# Fitting a helical minibinder to ribosomal protein bL21

How does a helix settle onto a surface where greasy valine, leucine and isoleucine side chains sit among polar and charged groups? It has to cover the hydrocarbon without stranding groups that need hydrogen bonds. That is the problem posed by the strands and loops of this site on large ribosomal subunit protein bL21, from the Microgenomates group.

Target sequence: MKYAVMAISGSQYLVEESKQYTVDRLKAKEGDKLNSNQVLLIVDDKSVKIGQPLVKDAKIEYKVIKHYKGKKLRVFTYKAKSRYRRRIGFRPYLTDIQILKISTATKAKK

Starting minibinder, 69 residues: EDELLRQIRNLIRILRIVSRYARDPRAKEVIELLKEEIRETIKKYAAKYGKDAAKRLERMFEEVLAAIQ

A model of the two together, with the target as the first chain:
């Protein structure tokens, strides 16, 4: 079984091949296939490659599925006089991606 | 900065990230591998720089483990 930790859109995600994940909005177009070298960890059944800080010559191929606005996030406030603070409830911009392939240094020379 | 110390800090950073997924059985396996690698690297640091430096790193590691529980 193969997993990776990747950095994308300012966060880190534990991902595996063929699965979908929701991340903060990406600039790429829906349907685009992209590669990322922001790989912090790769685990294959027989090996673990730990990044220092990134795993050398590693890549993750992924496809952009869709962009959308998420549901409104609630921000707790009971003081009405901080009105712009009350207005920081907003809908995040999100992107769904599908992980296509996780490659290691022995298979993904750069 | 020292190569072993940089490696220890890097491993701890990755451990903190993976620990956010501790309910996933796949992540539990990785967490244990990361813990063992950190212990081994601290052991190498002790061999190179002495037991006092390693004790400080061991205590820091214990604090990290408590924080991610």
């Amino acid at each position: 079984m193969k997993y990776a930790v990747m950095a994308i859109s300012g966060s880190q995600y534990l991902v595996e091949e063929s699965k979908q994940y929701t991340v903060d909005r990406l600039k790429a177009k829906e349907g685009d296939k992209l590669n990322s070298n922001q790989v912090l960890l790769i685990v294959d059944d027989k090996s673990v490659k730990i990044g220092q800080p990134l795993v050398k010559d590693a890549k993750i191929e992924y496809k952009v599925i869709k962009h959308y606005k998420g549901k409104k996030l609630r921000v707790f406030t009971y003081k009405a006089k901080s009105r712009y603070r009350r207005r920081i409830g907003f809908r995040p911009y999100l992107t769904d991606i599908q992980i296509l392939k996780i490659s290691t240094a022995t298979k993904a020379k750069k | 900065e020292d190569e072993l110390l940089r490696q220890i800090r890097n491993l701890i950073r990755i451990l903190r990230i993976v620990s956010r997924y501790a309910r996933d059985p796949r992540a539990k396996e990785v967490i244990e591998l990361l813990k063992e690698e950190i212990r081994e690297t601290i052991k190498k640091y002790a061999a190179k720089y002495g037991k006092d430096a390693a004790k400080r790193l061991e205590r820091m590691f214990e604090e990290v483990l408590a924080a991610i529980q």

All structures and binding outcomes here are computed, not measured. Each mutant carries swaps in the binder and is compared with the running best, initially the starting design.

## R to H at position 13, I to Y at position 17

What do two rings do for helix 1? The calculation disfavors them. Neither the start nor this mutant is placed reliably on the target, so contacts cannot say why.

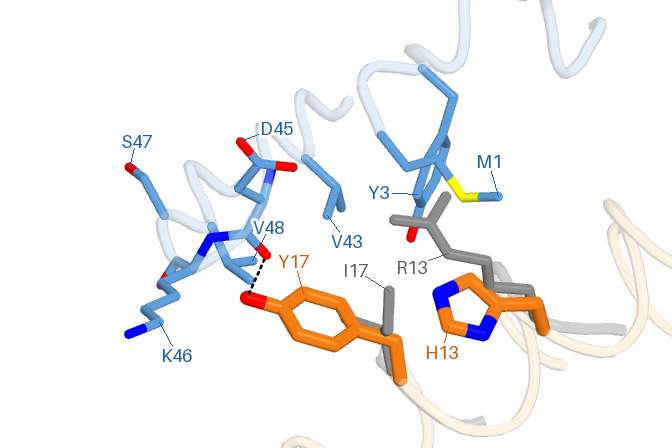
Binder swaps to H13 and Y17 near target Y3 and V43, with the old binder overlaid on the new pose (old side chains gray, new orange, target blue). Throughout, dashed lines are the polar contacts of just the one model drawn; only those that persist from model to model count as bonds in the text.

## I to Q at position 14, I to V at position 17

Can an amide and a smaller branch replace these helix 1 isoleucines? Predicted binding is reduced, and the pose stays uncertain.

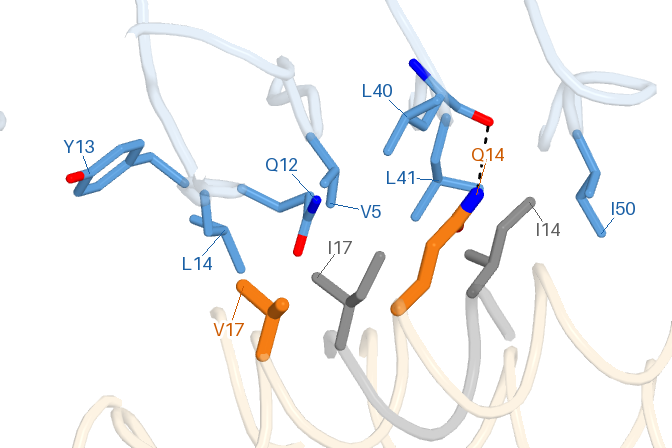
Binder swaps to Q14 and V17, with target V5, L14 and L41.

## R to H at position 13, L to E at position 34

What if the histidine comes with an acid in helix 2? This too is disfavored, with no dependable interface to interpret.

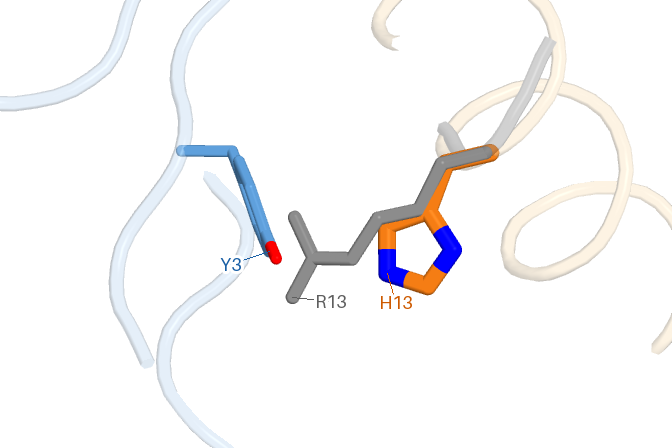
The swap to binder H13 near target Y3, old binder overlaid on the new pose.

## R to E at position 26, E to D at position 37

Does helix 2 suit a reversed charge and a shorter acid? Predicted binding falls. The pose remains unresolved, and the start is still the running best.

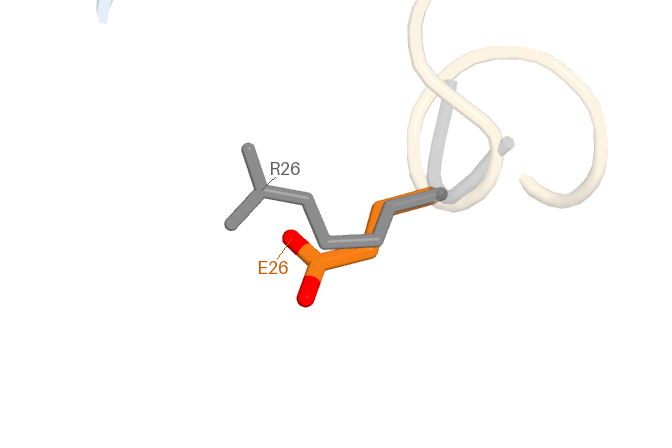
The swap to binder E26, old binder overlaid on the new pose, with no target residue close enough to draw.

## I to T at position 14, E to Q at position 37

How about a neutral polar residue in each helix? Predicted binding is greatly improved, and this mutant becomes the running best.

A well-defined pose appears. Binder T14 nestles against target V5 and L41, while binder Q37 grazes target I50 and Q52. Threonine is smaller than isoleucine but keeps a methyl group for nonpolar contact, and glutamine removes a charge beside a hydrophobic patch. Either could account for the gain.

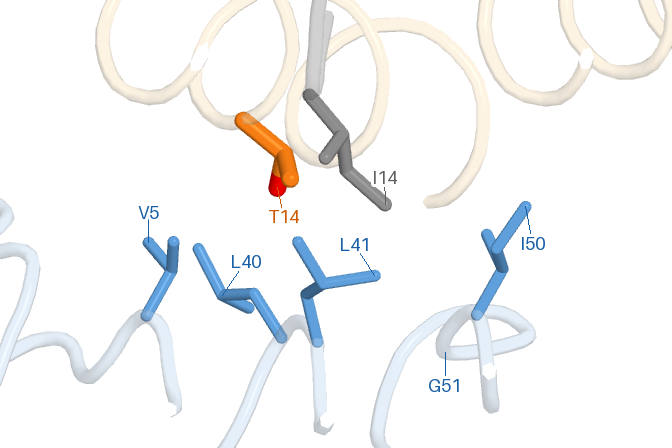
The swap to binder T14, with target V5, L40 and L41.

## R to T at position 6, T to I at position 14

What happens when isoleucine returns, alongside a new threonine? The calculation strongly disfavors the pair.

Position 6 has no lasting target contact in either form. Binder I14 meets target L40 and L41 instead of V5 and L41, and the pose shifts. Binder Y21 and R26 find new contacts, but binder N10, I17 and V30 lose target L40, L14 and V48, respectively. The extra bulk at 14 may displace the helix, though that swap is not isolated.

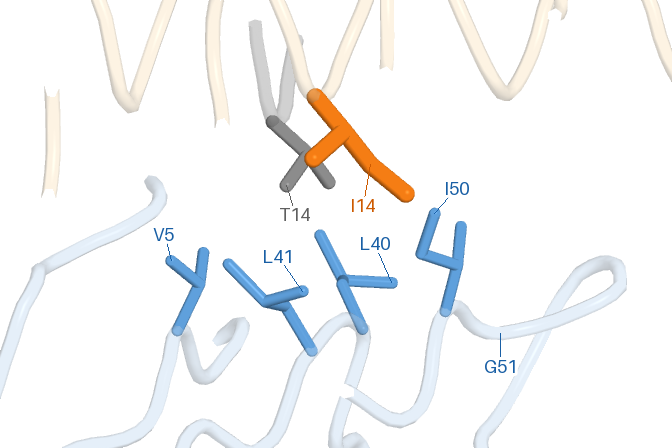
The swap back to binder I14, with target V5, L40 and L41.

## Q to N at position 7, I to F at position 17

Will helix 1 take a shorter amide and a phenyl ring? Predicted binding drops sharply.

In the running best, binder Q7 lies against target Q52 and P53, and binder I17 fits among target V5, Q12 and L14. The mutant has no trustworthy pose, perhaps because the ring is too large.

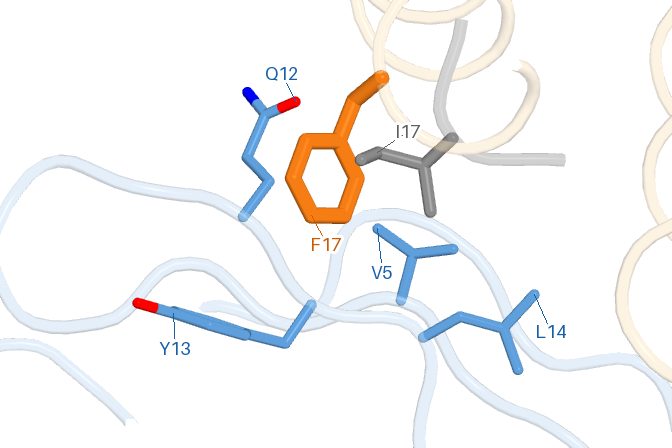
The swap to binder F17, with target V5, Q12 and L14.

## E to D at position 3, I to Y at position 17

And tyrosine, paired with a shorter acid? This mutant is heavily disfavored.

Its placement becomes uncertain, including the contact that binder E3 makes with target P53. Crowding at 17 would fit both aromatic residues, but neither is tried alone.

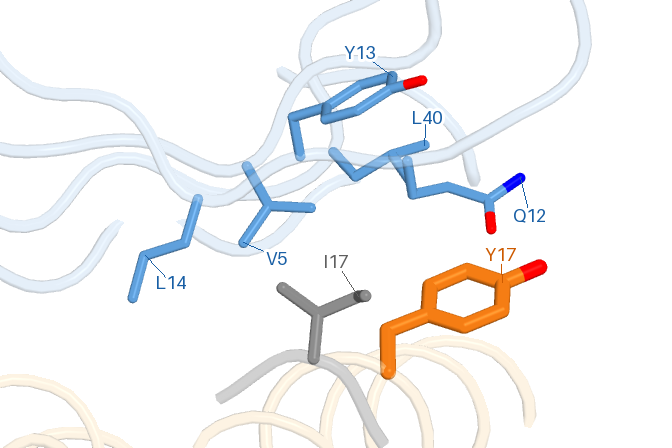
The swap to binder Y17, with target V5, Q12 and L14.

## Q to Y at position 7, V to M at position 30

Is there room for a larger residue on each helix? Predicted binding is much reduced.

Binder V30 sits among target L41, V43 and V48, a hydrophobic cluster that methionine may overfill. With no clear pose for the mutant, tyrosine could equally be responsible.

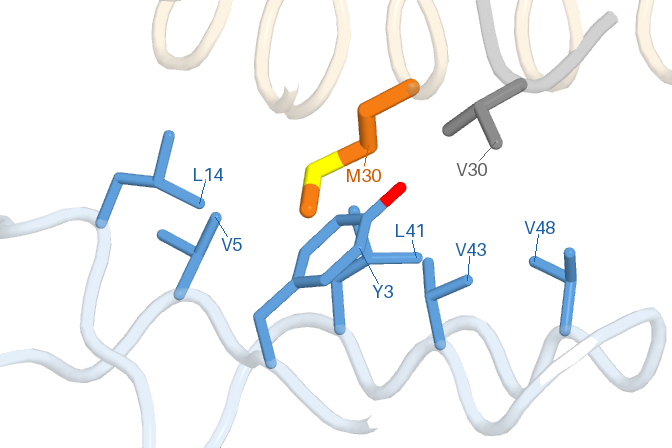
The swap to binder M30, with target L41, V43 and V48.

## R to Q at position 26, L to I at position 33

What if helix 2 loses a charge and moves a branch? The calculation strongly disfavors it.

Binder R26 hydrogen bonds to the backbone of target D44 and D45, and binder L33 rests on target V48. The mutant lacks a reliable pose. Glutamine may fall short of that backbone, or isoleucine may fit less well.

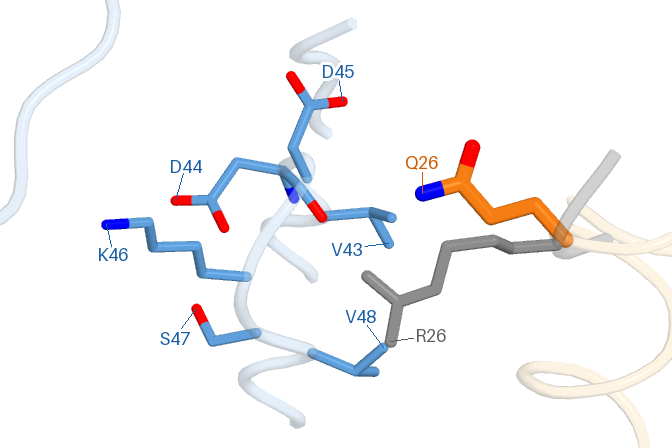
The swap to binder Q26, overlaid on the earlier pose near target D44 and D45.

## L to K at position 11, R to L at position 26

Can a positive charge move from helix 2 to helix 1? Predicted binding falls steeply, and the pose is again uncertain.

Binder L11 only brushes target I50 and G51, although lysine would bring charge near that nonpolar spot. At 26, a leucine side chain cannot donate arginine's hydrogen bonds, a plausible cost.

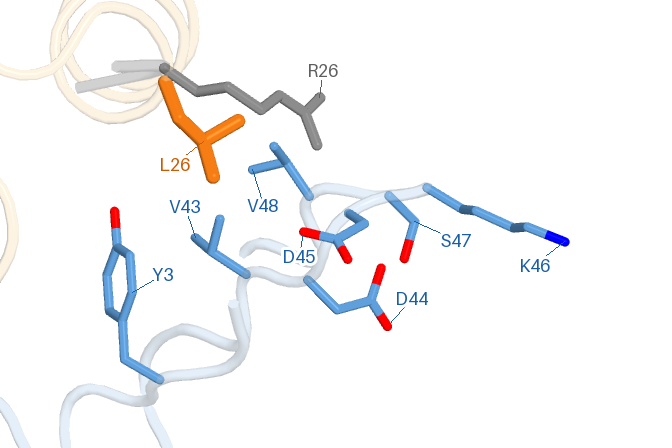
The swap to binder L26, overlaid on the earlier pose near target D44 and D45.

## R to N at position 13, R to E at position 26

What comes of replacing two arginines? The result is strongly disfavored.

Binder R13 leans on target Q12, which N13 scarcely reaches. Binder E26 gives up the backbone hydrogen bonds and merely skims target M1 and Y3. Glutamate's carboxylate cannot donate such bonds, and target D44 and D45 may repel it.

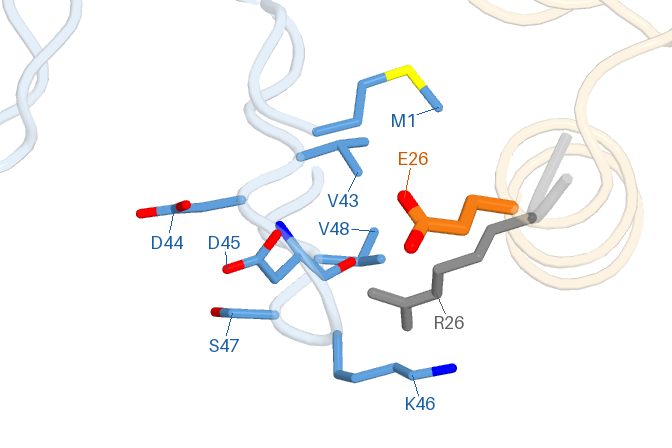
The swap to binder E26, with target M1, D44 and D45.

## N to S at position 10, A to M at position 22

How does a smaller helix 1 residue fare with a longer loop residue? Predicted binding is improved, and both swaps join the running best.

Binder N10's contact with target L40 gives way to S10's light touch on L40 and P53. Neither alanine nor methionine at 22 holds a consistent target contact, so the contacts leave this gain unexplained.

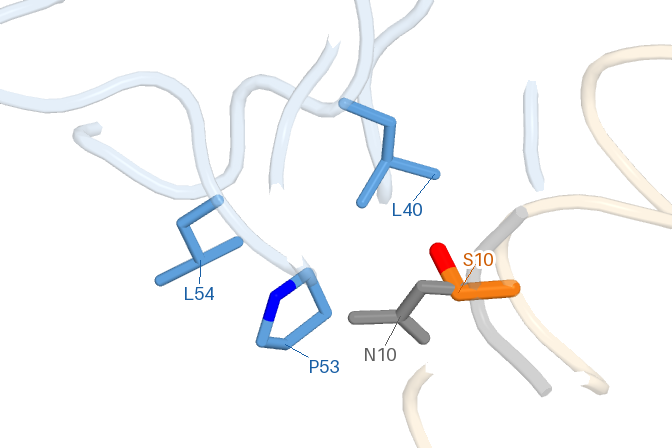
The swap to binder S10, with target L40 and P53.

## I to L at position 17, Y to R at position 21

Does helix 1 suit an isomer and a new charge? The calculation disfavors the combination.

Binder L17 keeps target V5 and Q12 but loses L14. Binder Y21 contacts target M1, Y3 and L14 and hydrogen bonds to target E16, whereas R21 retains L14 and forms a salt bridge with E16. Binder R23 also loses target M1. The ion pair apparently fails to repay the lost packing.

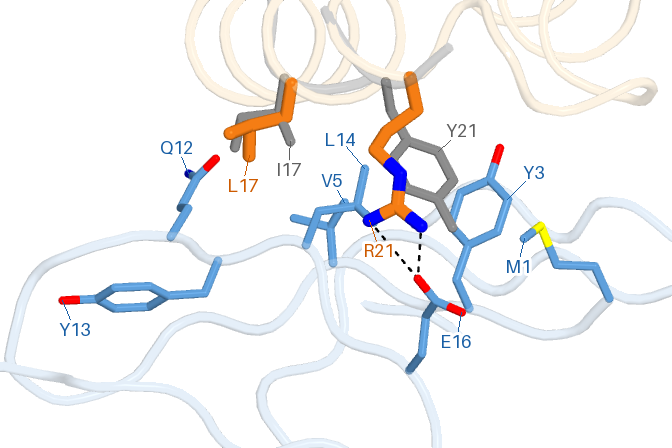
Binder swaps to L17 and R21, with target Y3, L14 and E16.

## Q to L at position 7, P to E at position 25

What about leucine in helix 1 and an acid in the loop? The calculation favors this mutant, which becomes the running best.

Binder L7 covers target Q52 and P53 as glutamine does, and its hydrocarbon may suit the proline ring better. Position 25 still has no stable target contact. Nearby, binder M22 now reaches target Y3, L14 and V43, while binder Y21 releases target M1, Y3 and E16. Removing the binder's proline may let the loop rearrange.

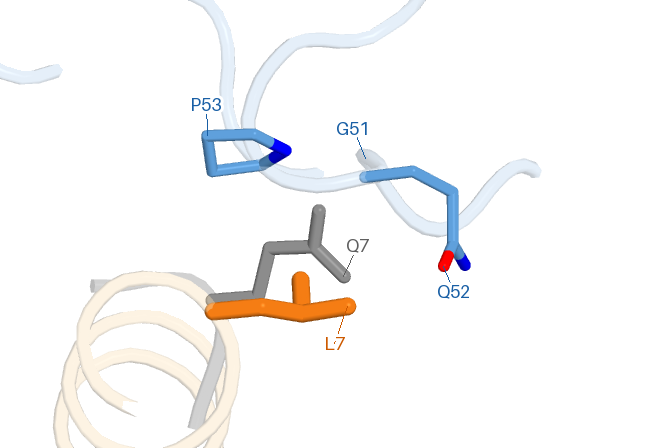
The swap to binder L7, with target Q52 and P53.

## L to E at position 5, R to E at position 26

How does a glutamate in each helix fare? Predicted binding is reduced.

Position 5 stays out of steady contact. Binder E26 trades arginine's hydrogen bond to the target D44 backbone for a glancing contact with target M1. Binder M22 loses target V43, and binder D24 loses its packing and hydrogen bond with target Y3, suggesting that arginine helps seat the loop.

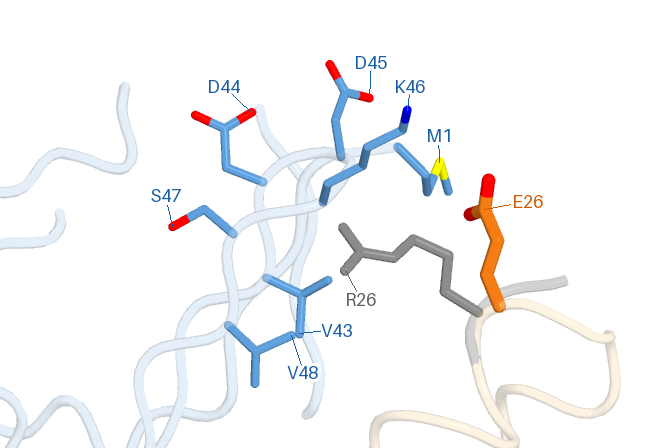
The swap to binder E26, with target M1, V43 and D44.

## What this target wants

The best design overall carries L7, S10, T14, M22, E25 and Q37. Its modelled interface is confident, and its predicted binding is far better than the start's.

Final sequence: EDELLRLIRSLIRTLRIVSRYMRDERAKEVIELLKEQIRETIKKYAAKYGKDAAKRLERMFEEVLAAIQ

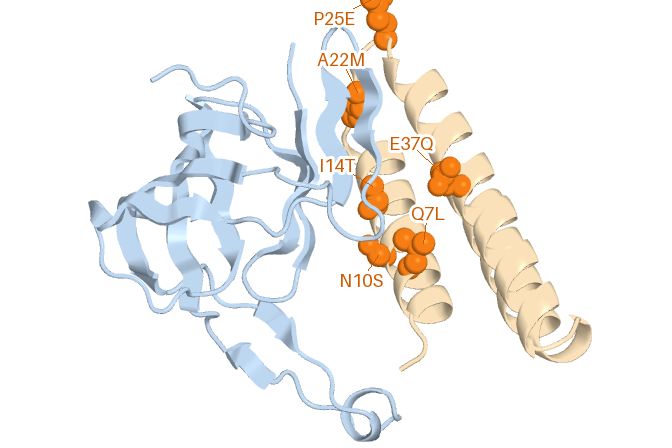
The final complex, target pale blue and binder pale orange, with side chains changed from the start as orange spheres.

The predictions favor a compact, mostly nonpolar center: binder T14 against target V5 and L41, binder I17 among target V5, Q12 and L14, and binder V30, L33 and L34 across target L41, V43, V48 and I50. Around it, binder L7 covers target P53, binder R13 lies along target Q12, and the binder's aromatic Y21 and flexible M22 share target L14.

At the edges, they favor hydrogen bonds: binder D24 to target Y3, binder Q37 to target Q52, and the long donor R26 to the target D44 backbone.

Mutants that add bulk at 14 or 30, or replace I17 or R26, are disfavored. Those are the changes to avoid, with the caution that every swap comes paired with another.